Design review of a minibinder against a bacterial DUF2023 protein

The target is a bacterial DUF2023 domain-containing protein, and the sequence used here may represent a single domain of it.

Target sequence: MATERIIPGEIRIFLNHIYEFKKGVRNMVLYTMSREHEEFAIRRLKNQKISYMIQEVGTNKINLFFGKPECMEAMRHIIIRPLNQLSAEEDFILGAMLGYDLCQQCKRYCNKKEGIKIAV

Starting design, a 78-residue minibinder: GAKEHRRMLMRILRVVIPVLEEQLRNSPSTIAFYYREARRKGSQAILEEAKNYRPDVQLFIAPLKALLQELEEEEARD

In silico complex, binder last:
């Protein structure tokens, strides 16, 4: 009897993101994962003809973006820089595309825009 | 420069806003999909995702449109 293979949790989550994307649930995905899984992720995305971009995070992790071609084209102008170096507008747009919490994104935007002044 | 960055943001927003509007229009189909998948797979995790699906995308559309309008007005003044 064949032994059941154990799939790393990060790979399982990644595959679920692909499944949801292919069903039209999401237009774009950002998934941060260990660099050791990069080759697997790229092979899978290429085989399924899904547009993607990779951003290295330090030496051990990657930010994997994948989604509709028009979304990737729009986002490539933003994510060529580290995410913590985005302008307030770029960060807000990215958060909106990823479905982040509105109140949190508004707070981040105001803090980045004012720089040294924060309303009390 | 600042003019080039503004124009880049305008181009991006003109793509992003329609994408989010389409996502909002598709929300009922997305919810139905999650319920069908939870039933088909017998998955509690998928069922919880379906129950908790709240696409806050609708909350972003108005602020993004306001940002685009502000950028367009600024561009017109240049």
């Amino acid at each position: 009897m064949a032994t059941e293979r154990i799939i790393p949790g990060e790979i399982r989550i990644f595959l679920n993101h692909i499944y949801e994307f292919k069903k039209g649930v999401r237009n774009m995905v950002l998934y941060t994962m260990s660099r050791e899984h990069e080759e697997f992720a790229i092979r899978r995305l290429k085989n399924q003809k899904i547009s993607y971009m990779i951003q290295e995070v330090g030496t051990n992790k990657i930010n994997l973006f994948f989604g509709k071609p028009e979304c990737m084209e729009a986002m490539r102008h933003i994510i060529i820089r580290p995410l913590n170096q985005l302008s307030a507008e770029e960060d807000f747009i990215l958060g909106a595309m990823l479905g982040y919490d509105l109140c949190q994104q508004c707070k981040r935007y105001c803090n980045k825009k004012e720089g040294i002044k924060i309303a009390v | 420069g600042a003019k080039e960055h503004r124009r880049m943001l305008m181009r991006i927003l003109r793509v992003v806003i329609p994408v989010l509007e389409e996502q909002l229009r598709n929300s009922p189909s997305t919810i139905a999909f999650y319920y069908r998948e939870a039933r088909r797979k017998g998955s509690q995790a998928i069922l919880e995702e379906a129950k908790n699906y709240r696409p806050d995308v609708q909350l972003f559309i108005a602020p993004l449109k306001a940002l685009l309008q502000e950028l367009e007005e600024e561009e017109a003044r240049d």

The site is mostly helical. Nonpolar target residues, including A74, I78, F92, I93, A96 and M97, lie alongside the acidic E70, E89 and E90, while loops contribute V25, N27 and the stretch from Y100 to L102. The binder meets this surface with two helices, and each candidate is a variant of the running best, initially the starting design. All structures and outcomes here come from computation, not from experiment.

1. L67H puts histidine in place of a helix 2 leucine that rests against target E89. Grafting it onto the running best is predicted to loosen its grip on the target greatly. The candidate has no reliable modelled placement, so its contacts cannot be read. A rigid, polar ring may be a poor substitute for leucine against the aliphatic part of the glutamate. L67 stays.

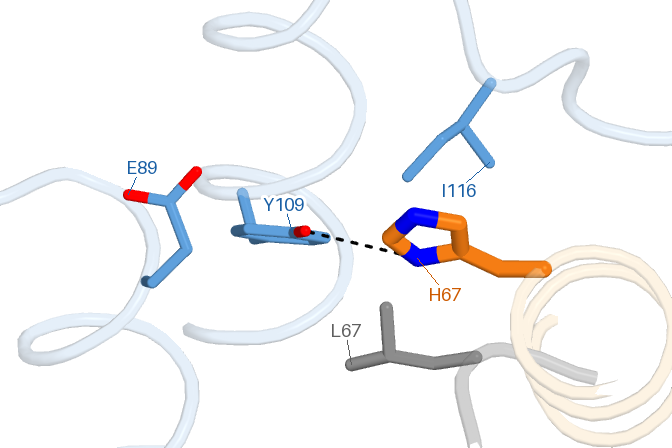
L67H near target E89, Y109 and I116, with the old side chain in gray, the new one in orange and target residues in blue. Only one of the repeated predictions is pictured each time, with dashes for its possible hydrogen bonds; some don't hold up in repeat predictions, and the text doesn't count them.

2. P63G removes a helix 2 proline that lies against target F92. Incorporating it is expected to boost affinity, and this candidate becomes the running best. Glycine only grazes F92, while binder L67 gains contact with target I93. Binder I12 and V15 lose target I93 and E70 respectively, and binder E49 loses its salt bridge to target R26. The contacts alone do not explain the gain. Proline lacks a backbone amide hydrogen and constrains a helix, so removing it may let helix 2 settle more comfortably.

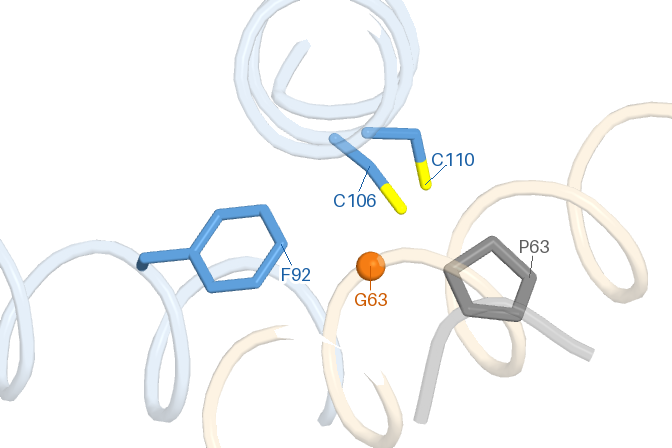
P63G on the binder, with target F92, C106 and C110.

3. M8Y places an aromatic ring on helix 1, where methionine touches target H77. The change seems to do essentially nothing for predicted binding. Tyrosine keeps H77 and adds both packing and a hydrogen bond with target E90. The new bond may only repay the cost of taking those polar groups out of water. The running best keeps M8.

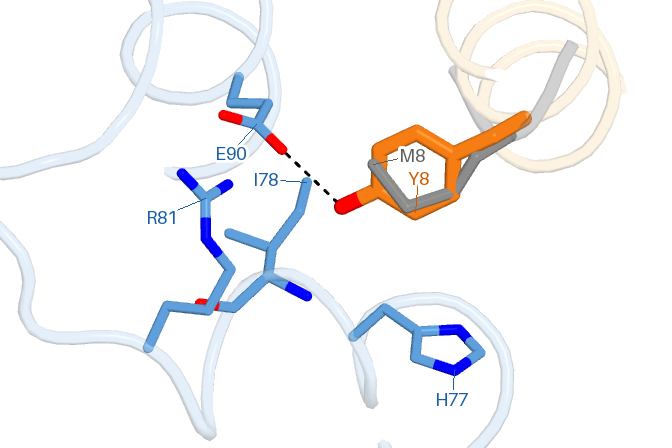
M8Y beside target H77, I78, R81 and E90.

4. Q23L replaces a helix 1 glutamine that hydrogen-bonds to target N27. Grafting it onto the running best sharply loosens the modelled grip, and no dependable bound arrangement emerges. Leucine's side chain can neither donate nor accept a hydrogen bond, so the likely cost is leaving N27 without its partner. Q23 is retained.

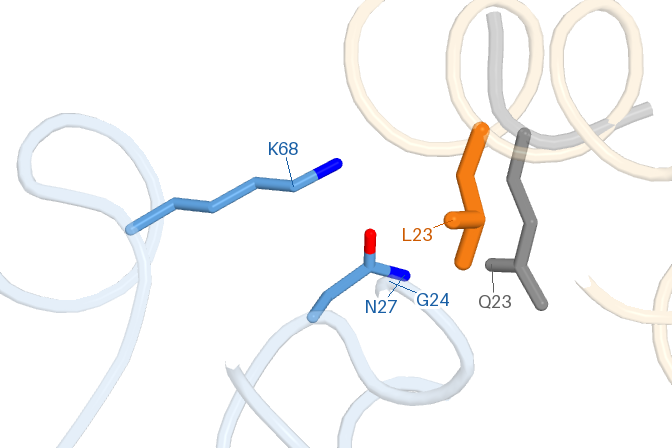
Q23L laid onto the earlier design's pose, with target G24, N27 and K68.

5. I12E introduces an acid on helix 1, where isoleucine nestles against target A74 and I78. Incorporating it is predicted to reduce affinity severely. Glutamate still touches A74 but loses I78. Holding a carboxylate against this nonpolar patch probably costs hydration and returns little. The mutation is dropped.

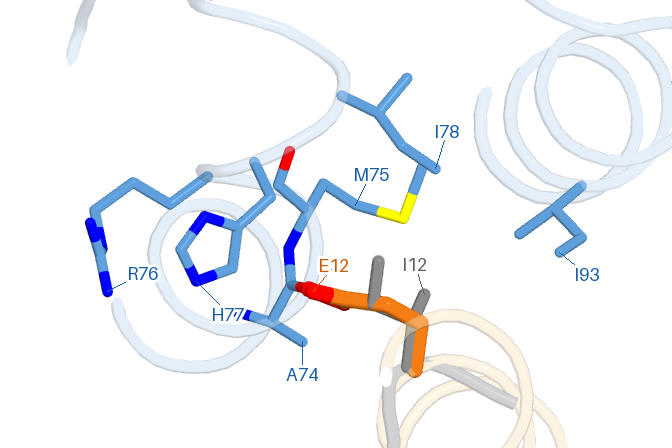
I12E among target A74, M75, H77, I78 and I93.

6. I12M exchanges the same isoleucine, with its contacts to target A74 and I78, for a longer, unbranched side chain. The change seems to hurt predicted binding. Methionine keeps both contacts and reaches target I93, but the binder shifts, with its V15 gaining target E70 and its L67 losing I93. Nonpolar character alone appears insufficient here, and isoleucine's compact shape may help seat the helix. I12 stays.

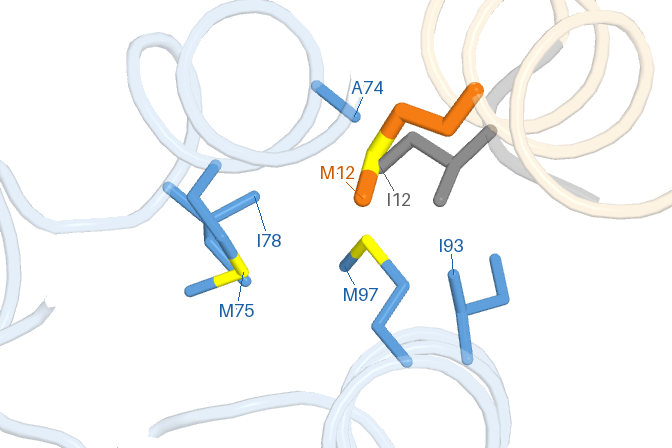
I12M with target A74, M75, I78, I93 and M97.

7. L59Q puts a polar amide on helix 2, at a leucine with no consistent target contact. Grafting it onto the running best leaves the predicted grip about the same. Glutamine does reach target L102, but a flexible polar side chain probably gains little from leaning on a leucine. The mutation is not carried forward.

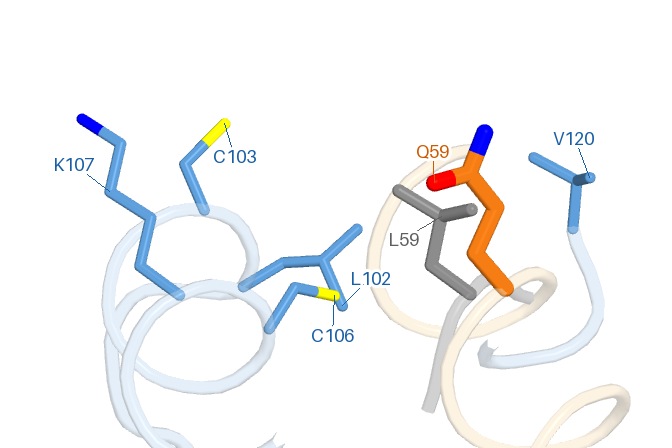
L59Q near target L102, C103, C106 and K107.

8. Q23I substitutes a beta-branched hydrocarbon for the glutamine that hydrogen-bonds to target N27. Incorporating it is expected to reduce affinity greatly, and the binder can no longer be placed with confidence. Leucine and isoleucine fare alike despite their different shapes, which points to the missing amide as the common cause. Q23 stays.

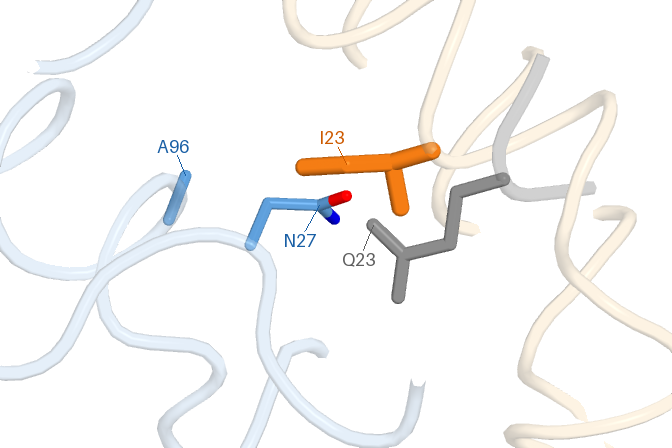
Q23I alongside target N27 and A96.

9. L13I moves the branch point of a helix 1 side chain that contacts target I93. The change seems to hurt computed affinity. Isoleucine still meets I93, but the binder sits differently. Its V15 trades target A74 for E70, its V19 loses target C71, its L67 loses target I93, and its F60 gains target G95. Branching next to the backbone may nudge the helix enough to disturb distant packing. L13 is kept.

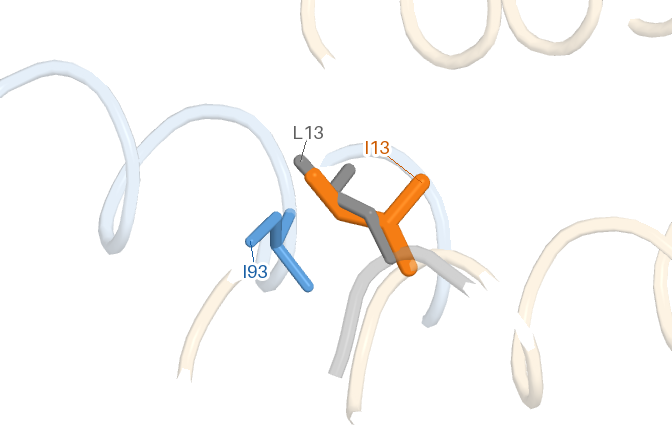
L13I next to target I93.

10. V15F enlarges a helix 1 valine that sits against target A74. Grafting it onto the running best is predicted to loosen its grip drastically. The modelled complex is too uncertain to supply new contacts. Valine facing alanine suggests closely spaced helices, with perhaps no room for a phenyl ring. V15 remains.

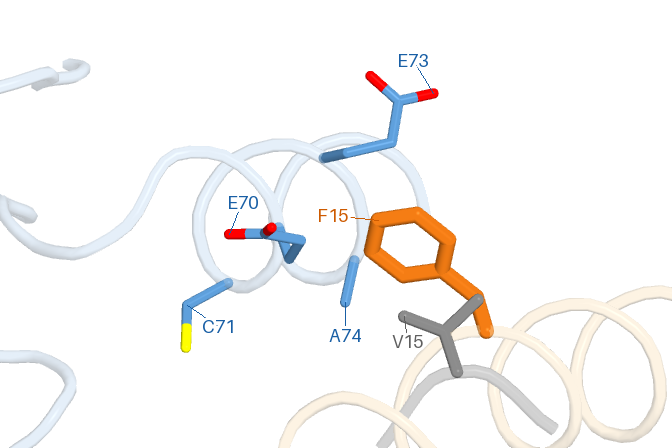
V15F with target E70, C71, E73 and A74.

11. F33S puts a small hydroxyl side chain on helix 1, where phenylalanine lies across target Y19, K23 and V25. Incorporating it is expected to reduce affinity steeply, and no trustworthy placement results. Serine is probably too short and polar to cover the surface formed by the tyrosine ring, the lysine's carbon chain and the valine. F33 stays.

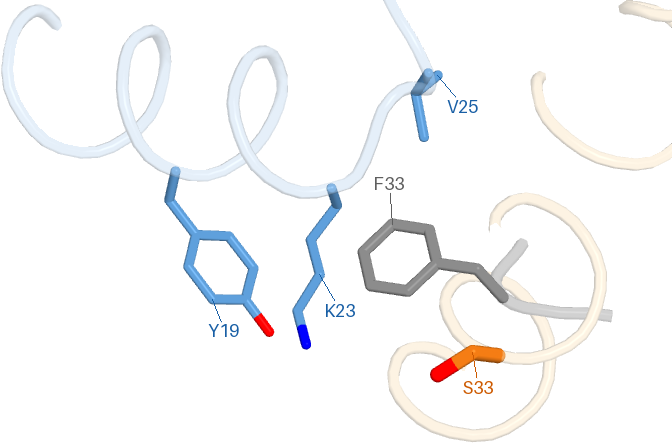
F33S beside target Y19, K23 and V25.

12. G63M adds a long nonpolar side chain where the running best's glycine just brushes target F92. The change seems to do little to predicted binding. Methionine contacts target F92, C106 and Y109, and binder I12, V15 and L20 gain target I93, E70 and A96 respectively. Meanwhile binder V15, V19 and L64 lose target A74, C71 and I93, so gains and losses may cancel. Because methionine matches glycine, the benefit of P63G probably comes from removing proline more than from small size. G63 is retained.

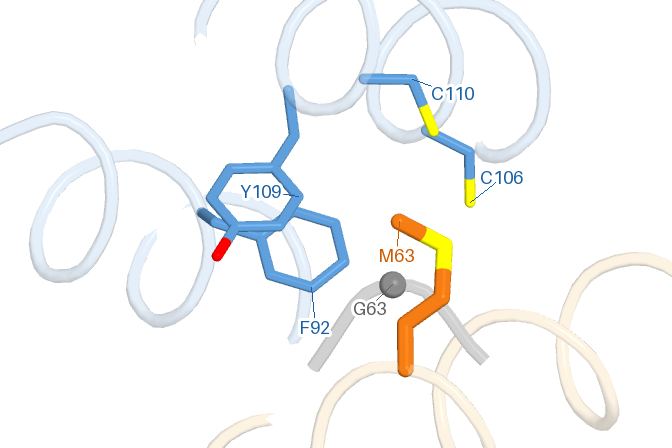
G63M with target F92, C106, Y109 and C110.

13. F33K swaps the ring that covers target Y19, K23 and V25 for a long, positively charged side chain. Grafting it onto the running best greatly loosens the computed grip. Lysine hydrogen-bonds to the backbone of target K23 but gives up the ring's packing. Binder T30 also loses target V25, while binder V15 gains target E70. Together with the serine result, this suggests that the patch needs broad nonpolar cover, which a hydrogen bond does not replace. F33 is kept.

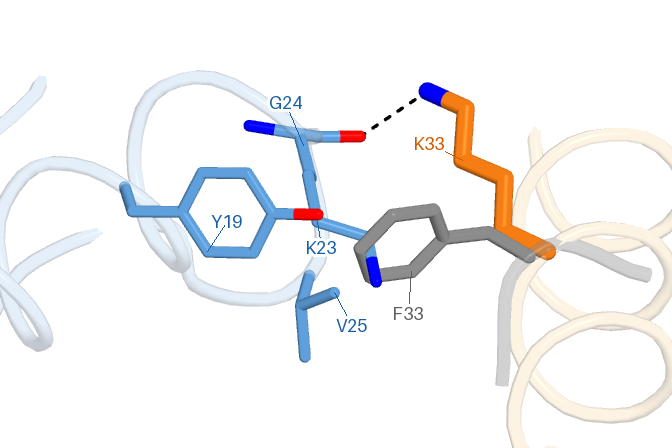
F33K near target Y19, K23, G24 and V25.

14. L59G removes the side chain of the helix 2 leucine that makes no lasting target contact. Incorporating it is predicted to boost affinity greatly, making P63G+L59G the running best. Glycine itself only skims target L102. However, binder D56 now hydrogen-bonds to the L102 backbone, despite coming near the like-charged target D101, and binder F60 gains target G95. Since the similarly sized glutamine makes no difference, the likely explanation is that shedding bulk lets this part of the helix approach the target loop.

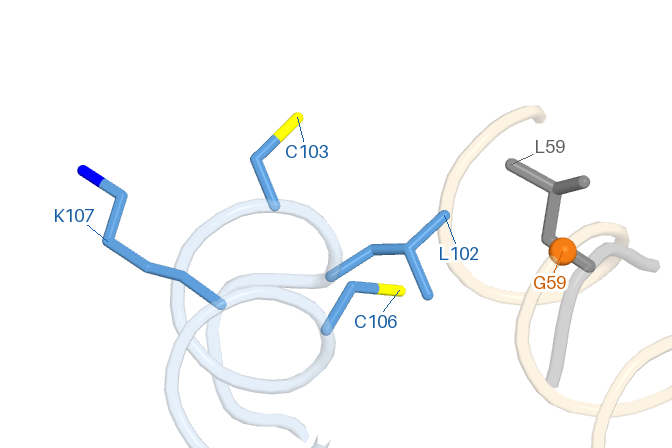
L59G near target L102, C103, C106 and K107.

15. F60L puts leucine in place of a helix 2 ring that contacts target F92, G95, A96, Y100, D101, L102 and Q105. The change seems to hurt predicted binding badly. Leucine retains only A96, L102 and Q105. Binder D56 moves away from target D101 and loses its backbone hydrogen bond, and binder F33 loses target E20, although binder L64 gains target A96. Leucine probably fills too little of this pocket and has no polar group with which to compensate. F60 stays.

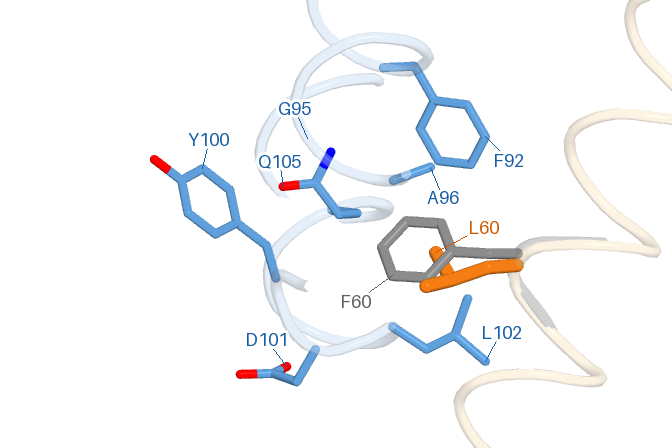
F60L among target F92, G95, A96, Y100, D101, L102 and Q105.

16. F60R replaces the same ring, lodged between target F92, A96 and the loop around Y100, with arginine. Grafting it onto the running best leaves the modelled grip roughly unchanged. Arginine touches target A96 and G99 and hydrogen-bonds to the backbones of G99 and Y100. Binder L9 and L20 gain target E89 and M97, and binder Q23 bonds to the target V25 backbone. Binder V19 and F33 lose target M97 and E20, while binder D56 leaves the vicinity of target D101. The new polar bonds may offset the lost ring packing in a way leucine cannot. The running best keeps F60.

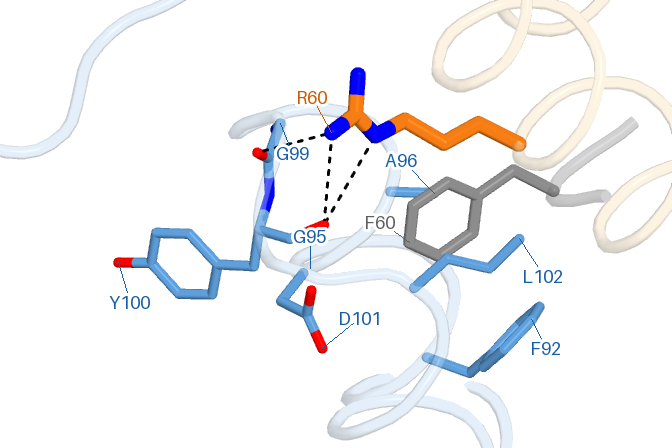
F60R with target F92, A96, G99, Y100 and L102.

17. E70M removes a charge from the binder's own E70, a helix 2 residue with no persistent target contact. Incorporating it is not expected to alter affinity appreciably. Methionine also stays clear of the target, while binder V16 gains target I93 and binder F33 loses target E20. The position probably lies too far from the interface for this swap to matter. The mutation is not adopted.

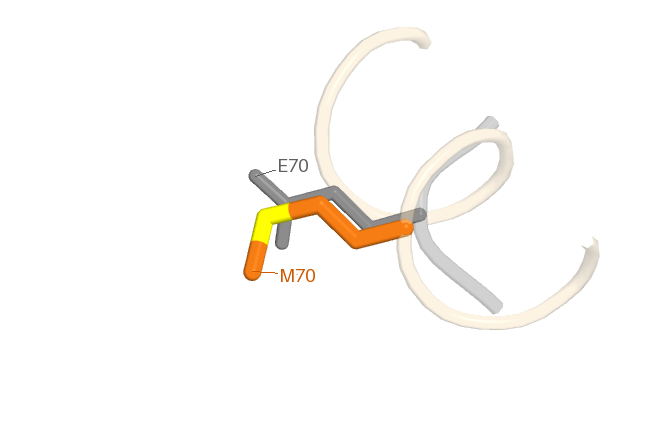
E70M on the binder, with no target residue close enough to be drawn.

18. L20D places a short acid on helix 1, where leucine makes only glancing contact with target N27 and A96. The change seems to hurt predicted binding severely, leaving the binder's placement unresolved. Those light contacts hardly explain so large an effect. Aspartate may be partly buried without a partner, or it may destabilize the binder's own helix. L20 stays.

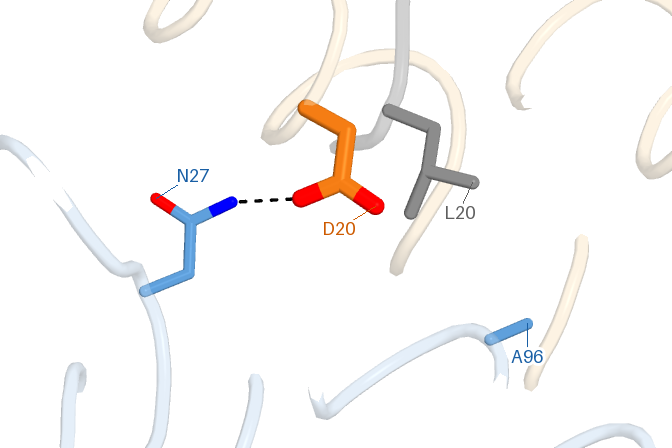
L20D beside target N27 and A96.

The best design in the series is candidate 14, which carries P63G+L59G. Its predicted binding ranks far above that of the starting design, and its interface is modelled with confidence.

Final sequence: GAKEHRRMLMRILRVVIPVLEEQLRNSPSTIAFYYREARRKGSQAILEEAKNYRPDVQGFIAGLKALLQELEEEEARD

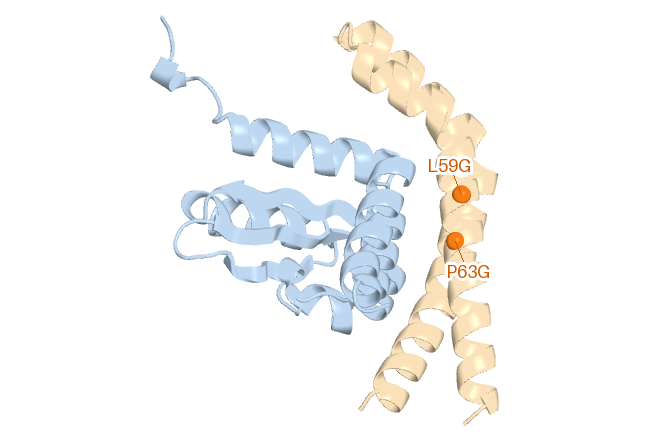
The whole final complex, with the target in pale blue, the binder in pale orange and the changes P63G+L59G as orange spheres.

On helix 1, the predictions favor closely fitted nonpolar side chains: binder I12 against target I78, L13 against I93 and a small V15 against A74. Charge or extra length at binder position 12, beta branching at 13 and a large ring at 15 all lower predicted affinity. Farther along, the favored residues are glutamine at 23, to hydrogen-bond with target N27, and phenylalanine at 33, to cover target Y19, K23 and V25. Avoid aliphatic replacements at 23, serine or lysine at 33, and aspartate at 20. Binder H5, V16, V19, T30 and L64 also contact the target, but no candidate tests them.

On helix 2, the predictions favor a large side chain at position 60 that engages the target around A96 and Y100, either through phenylalanine's packing or arginine's backbone hydrogen bonds. Leucine falls well short there, yet it is much preferred to histidine at binder position 67, beside target E89 and I93. Glycine is favored at 59, apparently because it lets binder D56 reach the target L102 backbone. Position 63 accepts glycine or methionine and is better without proline. The swaps at binder positions 8 and 70 are neutral, and across the series an added contact is no guarantee of tighter predicted binding.